# Mutating a minibinder against a chemotaxis phosphatase CheX-like protein

The target is a bacterial chemotaxis phosphatase CheX-like domain-containing protein.

Target sequence: MKAEVINPFLESARHVIEQVIQVSPSTGNLGVKEIGYLENHIWIQIGMTGQMNGDIVFGIQEQVALQMVSVMMGGYVITEMDEMGQSAISELGNMISGNASTILSNQGVSVDITPPKVMKSDSTSSLIQKKALCIPLRMEGIGELDIQVMIS

Starting binder sequence: RELSRAEHRRNAKRFGDFYRSRFFDRRNSPAVRRSAFYLAKLLLIFFLEQQGKPEAEVRRVKRMRPGDARELFELMDELAAE

A model of the two together, with the target as the first chain:
Amino acid sequence: MKAEVINPFLESARHVIEQVIQVSPSTGNLGVKEIGYLENHIWIQIGMTGQMNGDIVFGIQEQVALQMVSVMMGGYVITEMDEMGQSAISELGNMISGNASTILSNQGVSVDITPPKVMKSDSTSSLIQKKALCIPLRMEGIGELDIQVMIS
Amino acid sequence: RELSRAEHRRNAKRFGDFYRSRFFDRRNSPAVRRSAFYLAKLLLIFFLEQQGKPEAEVRRVKRMRPGDARELFELMDELAAE
């Protein structure tokens, strides 16, 4: 059941990254992790309710997120995640969740997806302290995005 | 960091065309199309602010919705042609 839940988001993330970030990401190993404290990360949290309930969280090291936003904005160099950068990352999350919702709907799964919530972490920040299905997506020349799926 | 004039023109042309194609291509999901519009809008606002355009002009663009997409992309084209 675990891989069947994560596949729509994985497929969507790969597709959106290819279109918007213009790289073909490689997929790392599926794992189960406890979500804990991670420094210097940007988190995109998307809630899912309906036939399945849970959260999808994308974890991105801040320097990787800055590079991703630069590509999305045509090469503009950003030195910190300001409001514009966070908005761009939020739209990336919205694209991924929207496409994943379409894939789930085509498979007969009816869910509601919340708007993405973008959060910055620091040395005191934490996300949900739960176990999650995790898949790293590696973008050559940029870095890694971690997809974390928690189903209730 | 301030972008050069050439960088601004190149970005406006390249990403204006990219987001326009995503927005108007009905094969893309509604979420991808909507986000293409809003990413293009963010880029346009950035360009207007870098050029020191009046705050009222920037606010007008900030209020644009997907139904205003043709106007938004025309403004992107104008900036690319400067």

All structures and binding changes here are computed rather than measured, and reflect how a structure prediction model rates each variant's interface.

## 1. Phe15 to Trp

Binding to the target is predicted to be preserved when the binder's Phe15 becomes Trp. From the binder's first helix, phenylalanine rests against the target's Val71 and Gly74, whereas the larger indole meets its Val20 and Gln22. One set of contacts apparently compensates for the other, and the starting design is retained.

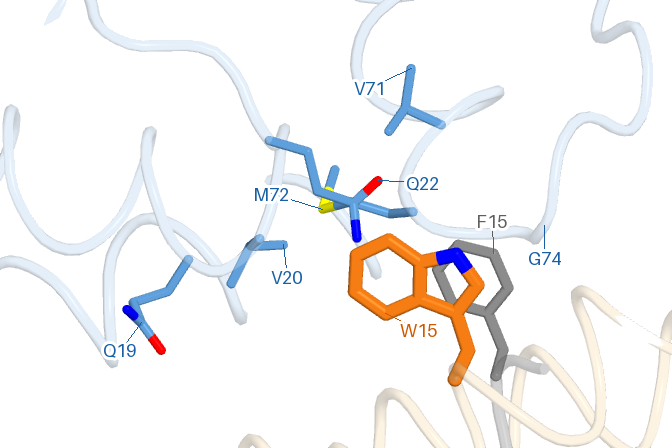
Phe15 to Trp, with the old side chain in gray, the new one in orange, and target residues including Val20, Gln22, Val71 and Gly74 in blue. These views use one predicted model apiece and draw its polar contacts as dashes; only those that persist from model to model count as bonds in the text.

## 2. Leu43 to Gln

What happens with Leu43 to Gln is that predicted binding goes down. Leu43, on the binder's second helix, lies against the target's Met73, and with glutamine there the model cannot place the binder reliably. A polar amide is probably a poor partner for the greasy methionine side chain, and leucine stays.

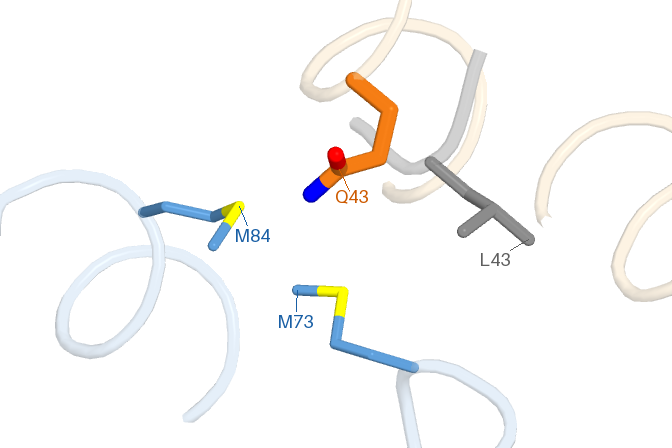
Leu43 to Gln beside the target's Met73 and Met84.

## 3. Ser35 to Asp and Phe46 to Leu

For Ser35 to Asp with Phe46 to Leu, the model expects binding to fall. In the second helix, Ser35 hydrogen-bonds to the target's Glu91 and Asn94, while Phe46 contacts its Tyr76 and Met84. The mutant has no dependable bound structure and is discarded. Aspartate may repel Glu91, and leucine may cover less surface than the ring, but the effects cannot be separated.

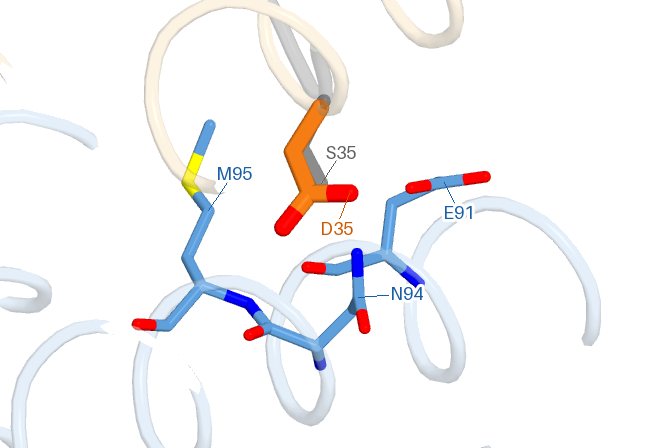
Ser35 to Asp, overlaid on the earlier design's pose, with the target's Glu91, Asn94 and Met95.

## 4. Asn11 to Leu

Consider Asn11 to Leu, which tends to leave predicted binding alone. This first-helix asparagine touches the target's Gly74 and hydrogen-bonds to its backbone. Leucine keeps the contact but cannot form the bond, suggesting that the bond is dispensable or that nonpolar packing replaces it. The mutation is not adopted.

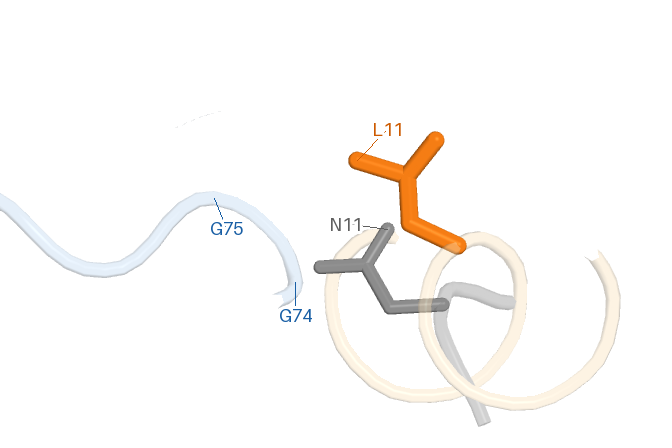
Asn11 to Leu near the target's Gly74 and Gly75, with the old binder overlaid on the new pose.

## 5. Leu39 to Gly

Let us turn to Leu39 to Gly. It is predicted to hurt binding. Leu39 reaches from the second helix to the target's Met72, Ala88, Glu91 and Met95, and without its side chain the binder's placement becomes uncertain. Glycine probably leaves this largely nonpolar patch uncovered and may also loosen the helix. Leucine is kept.

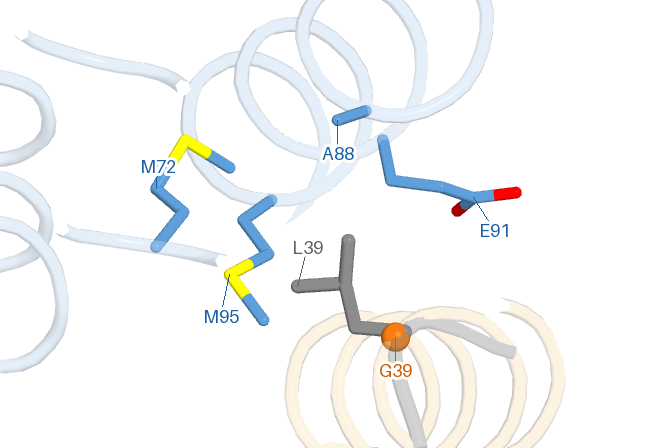
Leu39 to Gly, overlaid on the earlier design's pose, among the target's Met72, Ala88, Glu91 and Met95.

## 6. Leu42 to Gln

Predicted binding is impaired by Leu42 to Gln. One helical turn beyond Leu39, the binder's Leu42 covers the target's Ser87 and Ala88. These small residues allow close packing, where an amide might shed water without finding adequate hydrogen bonds in return. The mutant yields no convincing complex and is set aside.

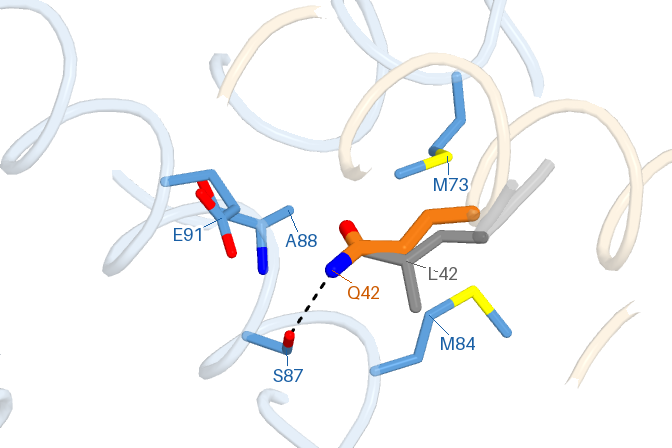
Leu42 to Gln with the target's Met84, Ser87 and Ala88.

## 7. Leu42 to Ser

With Leu42 to Ser, computed binding goes down. The model again fails to settle on a bound arrangement once the leucine over the target's Ser87 and Ala88 is gone. Both a short and a long polar side chain fare worse, so hydrophobic character seems to matter here, and Leu42 remains.

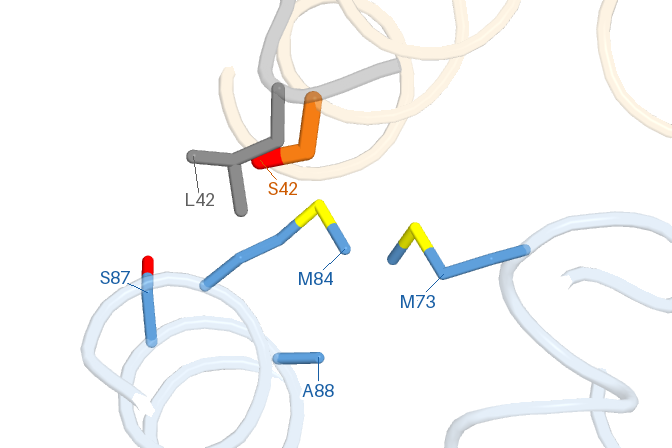
Leu42 to Ser with the target's Met73, Met84, Ser87 and Ala88.

## 8. Ala36 to Lys

For Ala36 to Lys, the model expects binding to fall. This second-helix alanine only grazes the target's Met95, yet the mutant cannot be positioned with confidence. A residue with little contact can still be constrained: a long, charged side chain may crowd the nonpolar surface nearby. Alanine is retained.

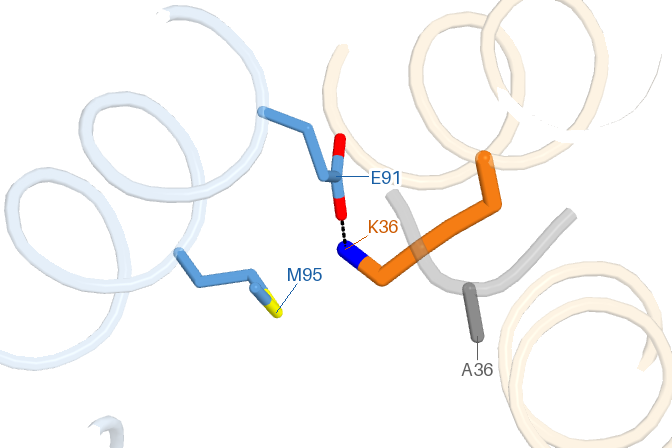
Ala36 to Lys near the target's Glu91 and Met95.

## 9. Val32 to Arg

Consider Val32 to Arg, which tends to worsen modelled binding. Val32, early in the second helix, sits against the target's Met95. Arginine replaces a compact hydrocarbon with a bulky charged group that is probably costly to bury there. The resulting complex is uncertain, and valine stays.

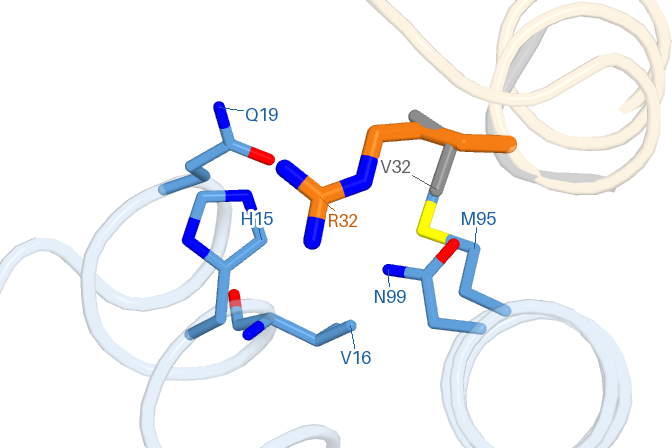
Val32 to Arg, overlaid on the earlier design's pose, with the target's His15, Gln19, Met95 and Asn99.

## 10. Arg22 to Lys and Ser35 to Val

Take next Arg22 to Lys with Ser35 to Val. The pair is predicted to hurt binding. Arg22, on the first helix, merely brushes the target's Gln19, and lysine conserves its charge. Valine lacks the hydroxyl that links Ser35 to the target's Glu91 and Asn94. That loss is a plausible cause, but neither mutation is tested alone and the mutant's placement is unreliable. Both are dropped.

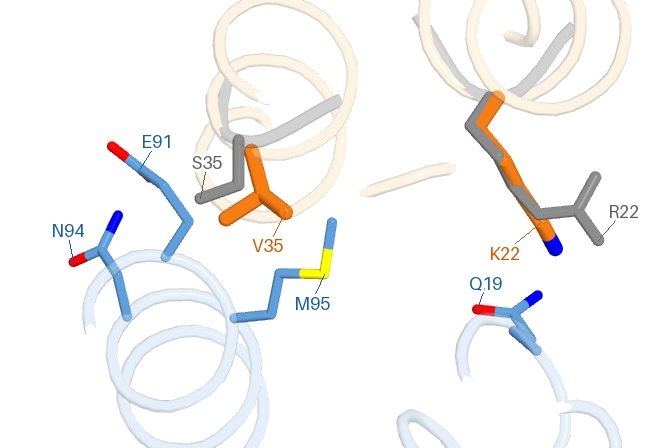
Ser35 to Val and Arg22 to Lys, overlaid on the earlier design's pose, with the target's Gln19, Glu91 and Asn94.

## 11. Asn11 to Glu and Leu39 to Asn

Predicted binding is impaired under Asn11 to Glu with Leu39 to Asn. No trustworthy complex emerges, and neither mutation is kept. Glutamate replaces the amide bonded to the target's Gly74 backbone, while asparagine puts a polar group where leucine meets the target's Met72 and Met95. The earlier single mutants make position 39 the likelier cause, although a charge at position 11 could contribute.

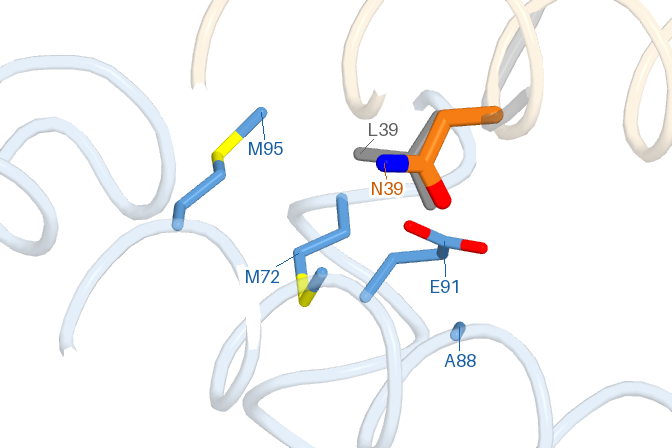
Leu39 to Asn, overlaid on the earlier design's pose, among the target's Met72, Ala88, Glu91 and Met95.

## 12. Ala36 to Gln and Leu39 to Val

What happens with Ala36 to Gln and Leu39 to Val is that expected binding goes down. Both original residues border the target's Met95. Glutamine may crowd it, while valine, though hydrophobic, may lack leucine's reach toward the target's Met72 and Ala88. Either could explain why the binder finds no clear position. The starting design is still the best design so far.

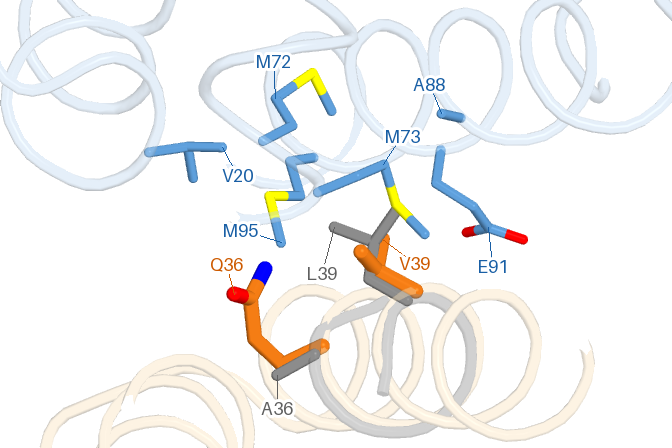
Leu39 to Val and Ala36 to Gln, overlaid on the earlier design's pose, with the target's Met72, Ala88 and Met95.

## 13. Tyr38 to Arg

For Tyr38 to Arg, the model expects binding to rise. On the second helix, tyrosine simply leans on the target's Glu91. Arginine preserves that packing and adds a salt bridge to the carboxylate, which probably accounts for the gain. This mutant becomes the best design so far.

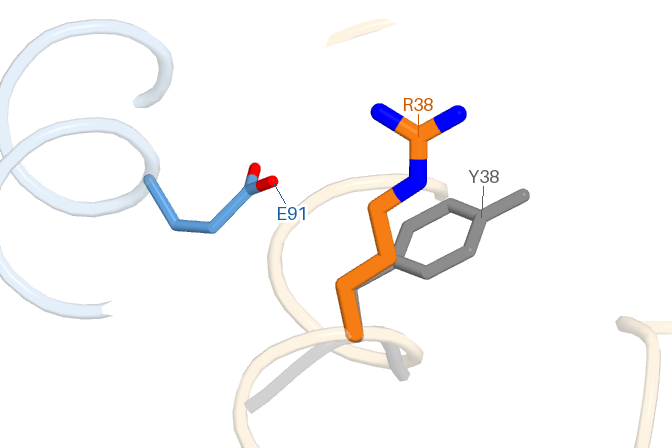
Tyr38 to Arg beside the target's Glu91.

## 14. His8 to Val

Consider His8 to Val, which tends to worsen predicted binding relative to the Arg38 design. His8, on the first helix, hydrogen-bonds to the backbone of the target's Gly74 and lies along Gly75 and Tyr76 in the same loop. Valine makes no persistent contact. Elsewhere, the binder's Leu3 shifts from the target's Gly75 to Tyr76, and the binder's Phe15 loses the target's Gln22 and Val71. Histidine, which may anchor this helix, is kept.

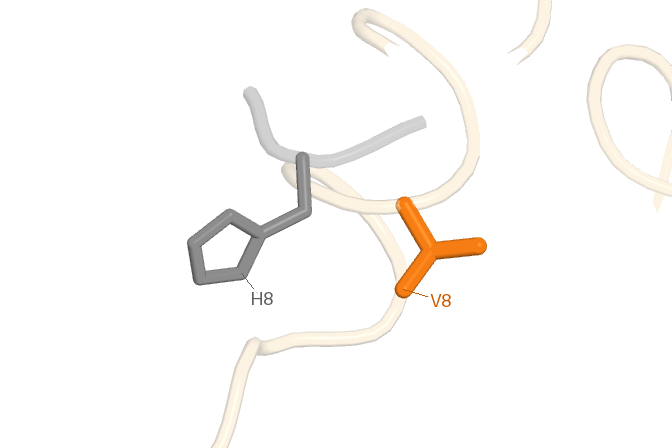
His8 to Val, with the old binder overlaid on the new pose and no target residue close enough to draw.

## 15. His8 to Leu

Now take His8 to Leu. It hurts computed binding and is not carried forward. Leucine is longer than valine and better suited to a helix, yet it too fails to hold the target's loop from Gly74 to Tyr76. Together, the two mutants suggest that this site depends on histidine's flat, hydrogen-bonding ring.

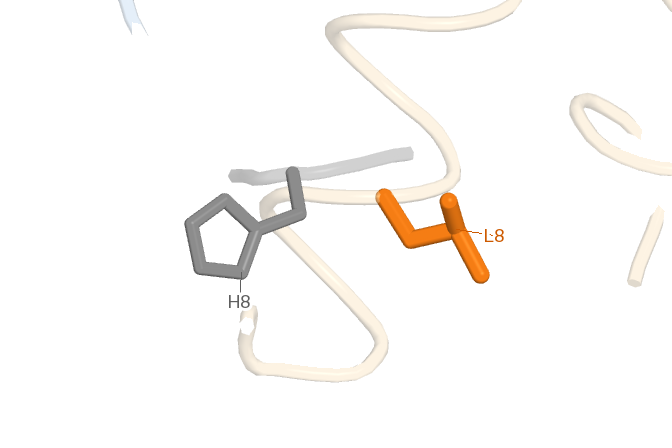
His8 to Leu, with the old binder overlaid on the new pose and no target residue within drawing range.

## 16. Arg22 to Glu

Predicted binding is greatly improved by Arg22 to Glu. In the Arg38 design, this first-helix arginine has no lasting contact with the target, and glutamate only skims the target's Met95. The contacts do not explain so large a gain, although charge reversal could act at longer range or within the binder. The mutant, carrying Glu22 and Arg38, becomes the best design so far.

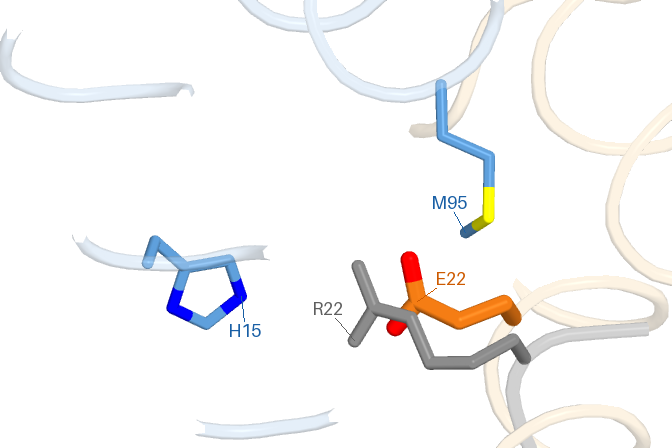
Arg22 to Glu with the target's His15 and Met95.

## 17. Phe15 to Leu and Phe47 to Asn

With Phe15 to Leu and Phe47 to Asn, modelled binding goes up sharply. Before the change, Phe15 contacts the target's Val20, Gln22, Val71 and Met72; leucine keeps just the nonpolar Val20 and Met72. On the second helix, Phe47 rests on the target's Gly74 and Tyr76, whereas asparagine hydrogen-bonds to its Met73 backbone. The binder's Ala31 also trades a backbone hydrogen bond to the target's Asn94 for packing against its Ile113.

Smaller side chains and the new bond may let the helices seat better, but neither mutation can be credited alone. Both join the best design so far.

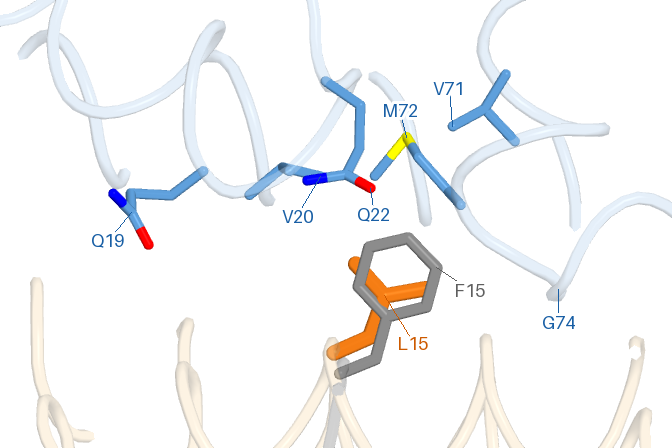
Phe15 to Leu among the target's Val20, Gln22, Val71 and Met72.

## 18. Arg38 to Asn

For Arg38 to Asn, the model expects binding to hold. Asparagine still touches the target's Glu91 and replaces the salt bridge with a hydrogen bond. In this background, a neutral donor apparently serves the carboxylate about as well as a positive charge does. With no clear gain, Arg38 stays.

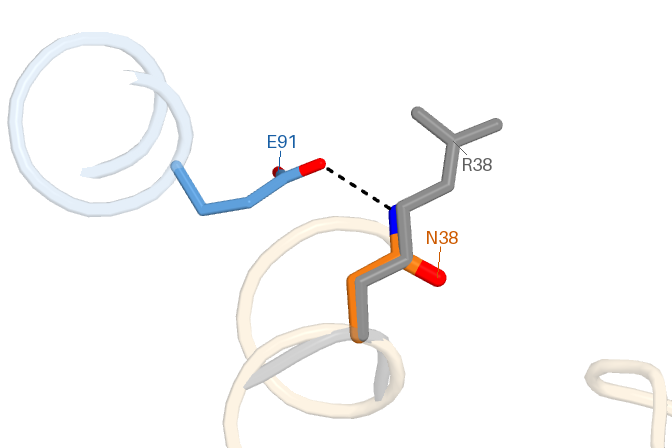
Arg38 to Asn beside the target's Glu91.

## 19. Leu15 to Arg and Val32 to Ile

Consider Leu15 to Arg with Val32 to Ile, a pair that tends to worsen predicted binding. Isoleucine keeps the contacts that valine now makes with the target's Gly98 and Asn99. Arginine retains leucine's partners, reaches the target's Gln22, and hydrogen-bonds to its backbone at Gln19 and Val20.

The binder's Tyr19, Ala31 and Leu42 also gain contacts, but its Asn11 loses the bond to the target's Gly74, and its Arg14 lets go of the target's Gln22. These losses, or the cost of burying a charge, may outweigh the gains, though isoleucine cannot be excluded as a cause. Neither mutation is kept.

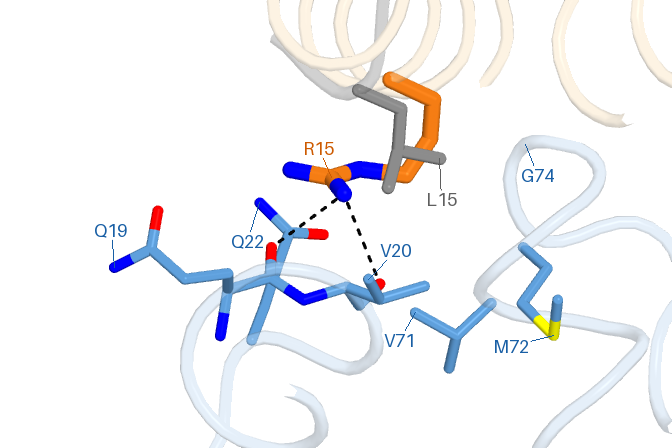
Leu15 to Arg with the target's Gln19, Val20, Gln22 and Met72.

## The final design and what the target favors

The best design overall carries Phe15 to Leu, Arg22 to Glu, Tyr38 to Arg and Phe47 to Asn. It is predicted to bind far better than the starting design, with a confidently modelled interface.

Final binder sequence: RELSRAEHRRNAKRLGDFYRSEFFDRRNSPAVRRSAFRLAKLLLIFNLEQQGKPEAEVRRVKRMRPGDARELFELMDELAAE

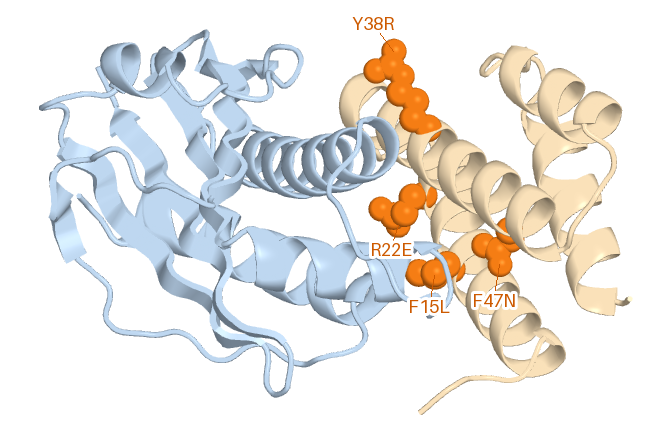
The final complex, with the target in pale blue, the binder in pale orange, and side chains that differ from the start as orange spheres.

The predictions favor a hydrophobic face on the binder's second helix, with Leu39, Leu42 and Leu43 covering the target's surface around Met73, Ser87 and Ala88. Compact Val32 and Ala36 flank this face at one end and Phe46 at the other. Beside it, the target's Glu91 appears best served by hydrogen-bond donors: serine at binder position 35, and arginine or asparagine at 38.

On the first helix, the predictions favor His8 against the target's Gly74 loop, and glutamate over arginine at position 22, for reasons the contacts leave open. Nonpolar Leu15 and polar Asn47 are favored as a pair, while position 11 tolerates leucine. The changes they advise against in the binder are polar or truncated replacements for the central leucines, long positive side chains at 32 or 36, and aliphatic substitutes for His8.